Client: My target is the fructose-specific/nitrogen regulatory IIA component of a PTS system from Verrucomicrobiota.

Its sequence: MNLAHLLAVDQIVPEMASGEFRGAISELVEHLAAGTLPGSVTKADLVERFLRREELVSTGVGSGVAIPHTFLAGLDRVLTVFGRSRQGIDFGAHDDEPVYFVVLFVVPEAEYQLHLRTLGAIAKLFSGNEVRQRLAAAADAGEIWEILSNRSARAQTAP

My starting minibinder, of 87 residues: MSIEEFIELFSEEALLILIAAFFKKRDDDSKDDGEDKFEKLYDPFTEIVEEFRKELEEIADSGDFEKFEKASEKFTRNIKELLREFQ

How does it sit?

Consultant: All structures and outcomes here are computed, not measured. The binder's first helix lays L15, L16, I19 and F23 across a patch including target V61, L119 and A123, while E12 pairs with target R53. Its second helix covers target G120 and K124.

Client: The first mutant changes R to S at position 26 and E to W at position 35.

Consultant: R26 hydrogen-bonds to target S63 and the backbone of F126 and S127; E35 forms a salt bridge with target R151. The predicted loss is large, and the binder cannot be placed reliably. Losing those polar contacts may matter, but neither substitution is isolated.

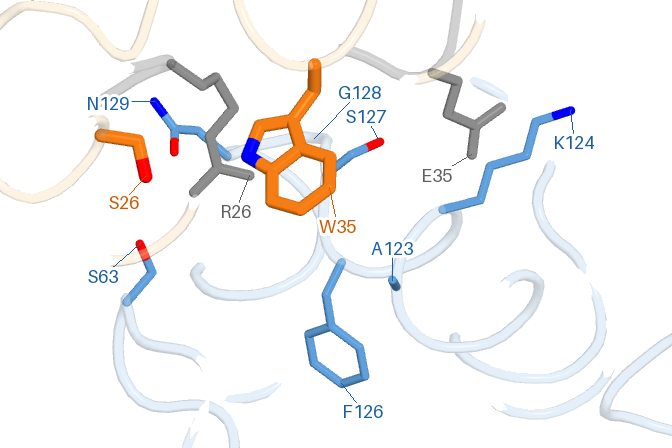
R to S at position 26 and E to W at position 35, overlaid on the parent pose, with old side chains gray, new ones orange and target residues, including S63, K124 and S127, blue. Throughout, dashed lines are the polar contacts of just the one model drawn; a bond that most other predictions lack is treated as absent in the text.

Client: What about D to E at position 36?

Consultant: D36, in the second helix, makes no lasting target contact. The prediction is essentially unchanged, so the parent sequence stays. Glutamate keeps the charge and likewise finds no partner.

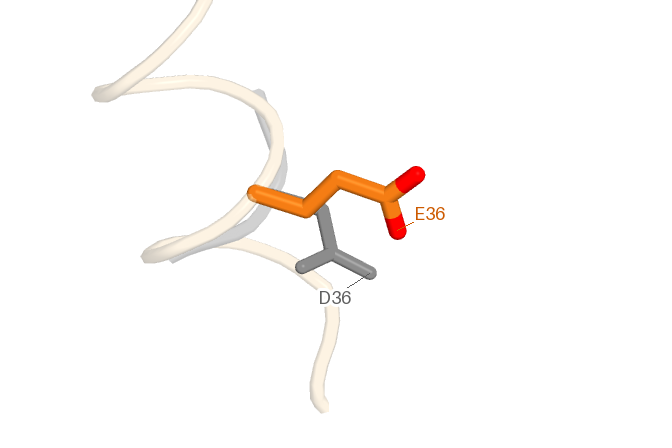
D to E at position 36, with no target residue close enough to draw.

Client: And L to W at position 16, with R to L at position 26?

Consultant: L16 touches target V57, H69 and L119; R26 makes the hydrogen bonds described earlier. This mutant comes out behind in the prediction. W16 additionally reaches target T59, V61 and I67, but L26 only rests against target S127, and binder E12 loses its hydrogen bond to target H115. The extra packing may not repay the lost polar contacts.

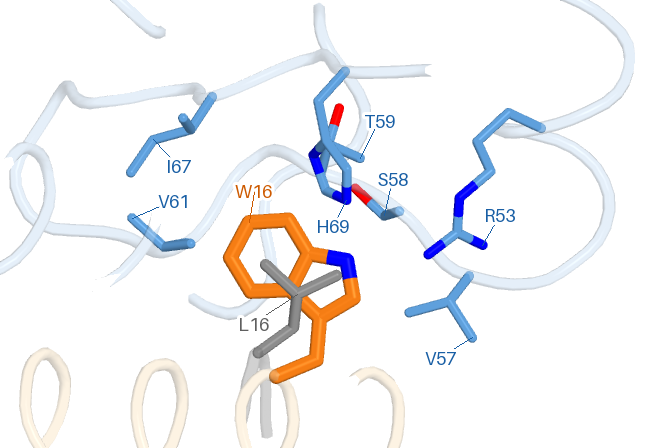
L to W at position 16, near target V57, T59, V61 and H69.

Client: S to A at position 2, with F to I at position 23?

Consultant: S2 has no stable partner, while F23 nestles among target V61, G62, S63, A123, F126 and S127. By the model, this mutant is far less likely to bind, with no dependable placement. I suspect the shorter, branched isoleucine cannot replace the ring, though the substitutions come together.

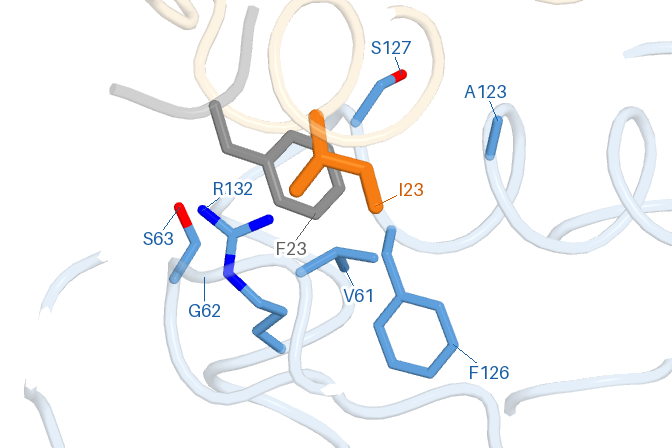
F to I at position 23, near target V61, A123 and F126.

Client: What does F to Y at position 23 do?

Consultant: It adds a hydroxyl to the ring in that same site, and is computed to be favorable. Y23 keeps much of the packing and hydrogen-bonds to the backbone of target A123, which plausibly explains the gain, even as binder D27 loses its links to target S63 and R132. This becomes the parent sequence.

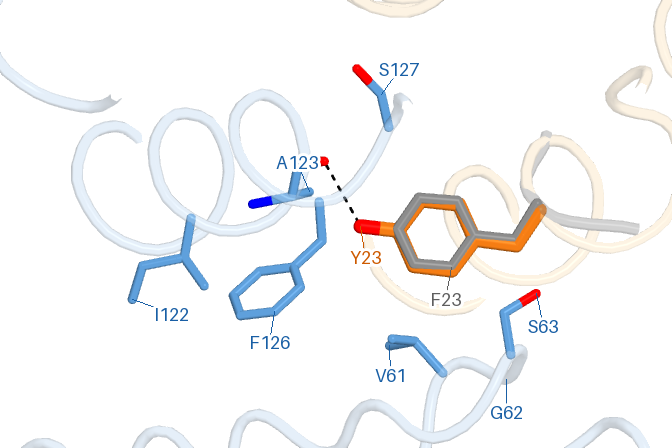
F to Y at position 23, near target V61, A123 and F126.

Client: Next, E to V at position 4 and S to Y at position 30.

Consultant: E4 leans on target Y112; S30, in a loop, has no regular contact. The mutant comes out level in the prediction and is not kept. Neither new residue engages the target, but binder I7 now meets target Y112, perhaps compensating.

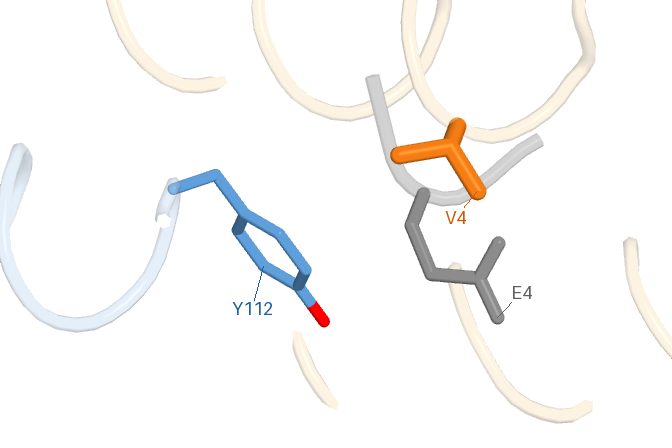
E to V at position 4, beside target Y112.

Client: Y to K at position 23, with R to I at position 26?

Consultant: Y23 lies against target V61 and F126, and both old residues hydrogen-bond to the target backbone. Predicted affinity is much lower, and no trustworthy pose emerges. A charge replacing the ring in a largely nonpolar site is a likely cause, although I26 may contribute.

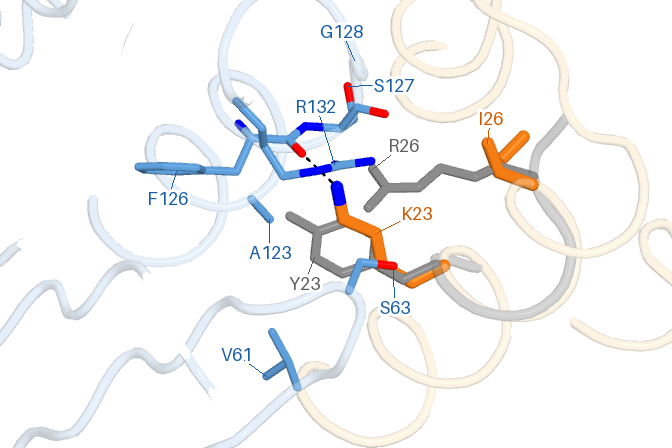
Y to K at position 23 and R to I at position 26, near target V61, F126 and S127.

Client: R to V at position 26, with E to D at position 39?

Consultant: R26, besides hydrogen-bonding, sits near the similarly charged target R132; E39 pairs with target K124. This is a predicted gain, and both substitutions enter the parent sequence. V26 only grazes target S127, D39 keeps the salt bridge, and Y23 gains a hydrogen bond to the backbone of target S127. Relief of charge repulsion may help, but the credit cannot be divided.

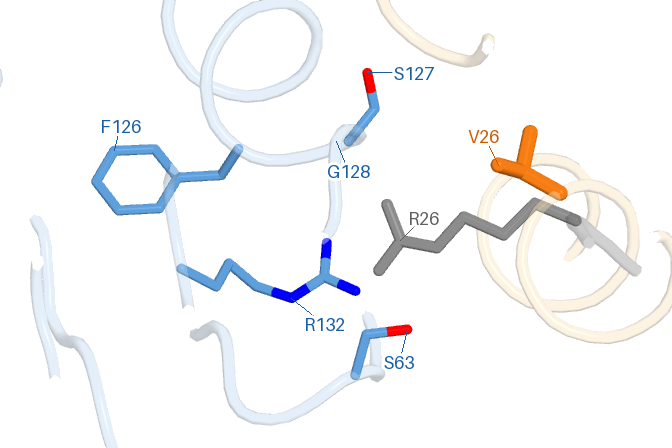
R to V at position 26, near target S63, S127 and R132.

Client: How about L to K at position 16?

Consultant: L16 currently touches target V57, T59, H69 and L119. The substitution is computed to be strongly unfavorable, leaving the binder's placement uncertain. Burying lysine's charge there probably costs too much.

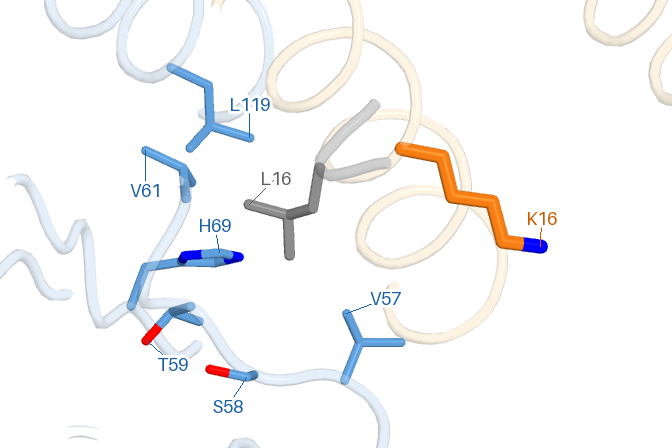
L to K at position 16, near target V57, T59, H69 and L119.

Client: V to L at position 26, with D to T at position 27?

Consultant: V26 skims target S127, while D27 again bonds with target S63 and R132. Predicted affinity is about the same, so the parent sequence stands. L26 rests against target S127, and T27 has no lasting partner. Either D27's links are dispensable or the leucine offsets their loss.

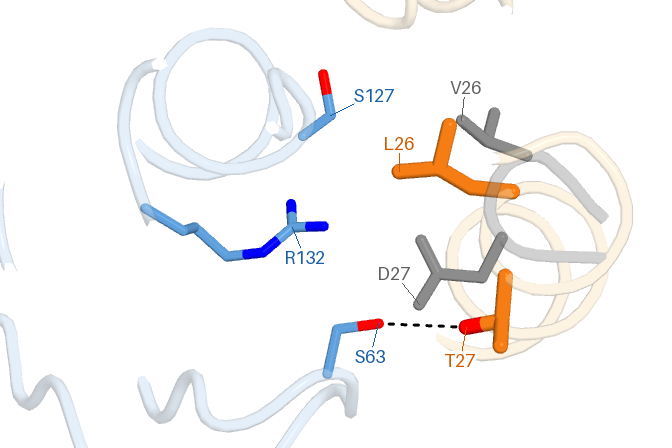
V to L at position 26 and D to T at position 27, near target S63, S127 and R132.

Client: And F to W at position 22?

Consultant: F22 lies against target S127. The mutant is less likely to bind, by the model. W22 hardly reaches that serine, and binder Y23 and E35 lose their hydrogen bonds to it, suggesting that the larger ring unsettles its neighbors.

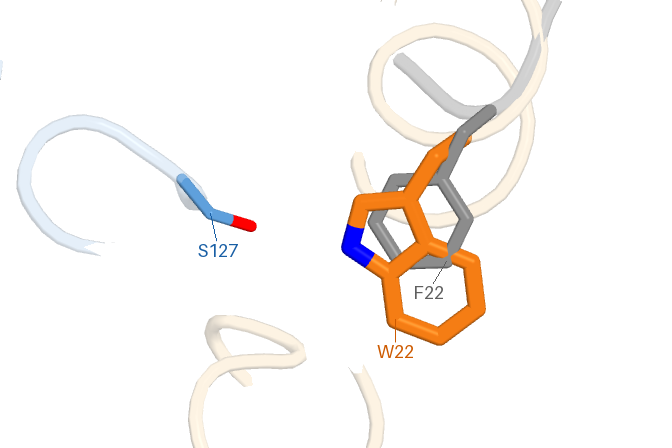
F to W at position 22, beside target S127.

Client: E to M at position 8, with Y to W at position 42?

Consultant: E8 touches target F71 and Y112 and hydrogen-bonds to H115; Y42 covers target G120 and bonds to the backbone of L116. The pair comes out ahead in the prediction and joins the parent sequence. Those hydrogen bonds go, but M8 adds target L116 to its packing, and W42 spreads over target L116, R117 and G120. Broader nonpolar coverage probably helps, through either substitution or both.

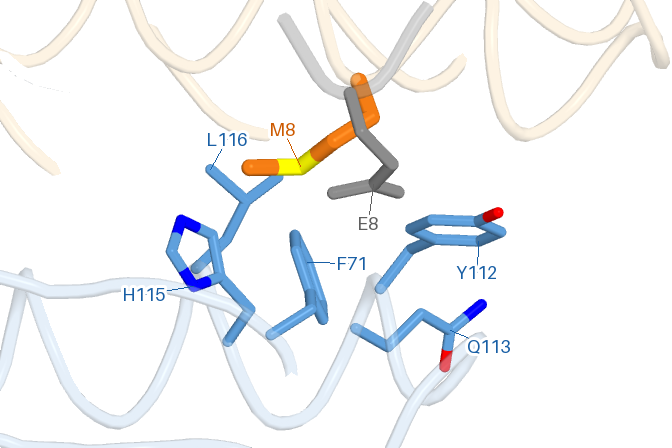
E to M at position 8, near target F71, Y112, H115 and L116.

Client: L to K at position 16, with E to D at position 35?

Consultant: L16 contacts target T59, H69 and L119; E35 engages target K124, S127 and R151. The mutant falls far behind in the prediction. The binder sits differently, with K16 disengaged and D35 retaining only target K124. Lysine is the likelier cause, given its effect alone.

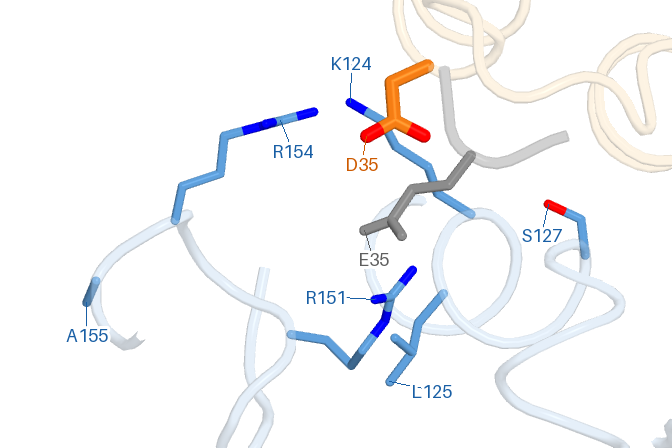
E to D at position 35, near target K124, S127 and R151.

Client: E to L at position 12, with L to K at position 16?

Consultant: E12 pairs with target R53 and hydrogen-bonds to H69; L16 sits as before. The result is a large predicted loss. L12 touches target H69, H115 and L116 but cannot make those polar bonds, and K16 loses target L119. New packing nearby apparently cannot rescue the lysine.

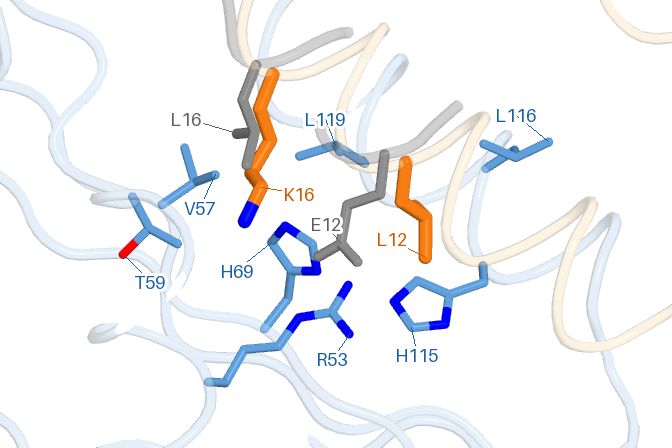
E to L at position 12 and L to K at position 16, near target R53, H69 and L119.

Client: I to E at position 19, with A to V at position 20?

Consultant: I19 sits among target V61, L119 and A123; A20 touches target H94. Predicted affinity is far lower, with no credible pose to inspect. A buried carboxylate could explain it, as could crowding by valine.

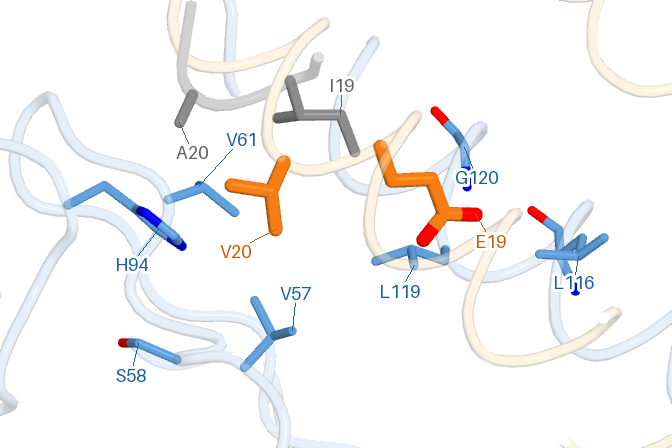
I to E at position 19 and A to V at position 20, overlaid on the parent pose, near target V61, H94 and L119.

Client: Which design is best overall?

Consultant: The one carrying M8, Y23, V26, D39 and W42. It comes out far ahead of the start in the prediction, with a confidently modelled interface.

Its sequence: MSIEEFIMLFSEEALLILIAAFYKKVDDDSKDDGEDKFDKLWDPFTEIVEEFRKELEEIADSGDFEKFEKASEKFTRNIKELLREFQ

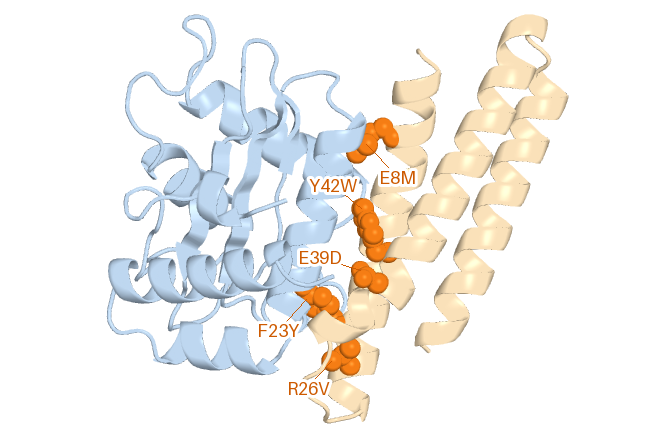
The final complex, with the target pale blue, the binder pale orange and side chains that differ from the start as orange spheres.

Client: So what does this target want from a binder?

Consultant: The predictions favor a nonpolar face, with binder L16 and I19 against target L119 and its neighbors, and tyrosine at position 23, combining ring packing with hydrogen bonds to the target backbone. They favor M8 with W42 around target L116, and V26 with D39, each supported only as a pair. Acidic residues at binder positions 12, 35 and 39 meet target R53, R151 and K124, though their separate worth is unresolved.

The predictions argue against lysine at position 16 and tryptophan at 22. Less certainly, since other substitutions accompany them, they also disfavor tryptophan at 16, glutamate at 19 and losing the ring at 23.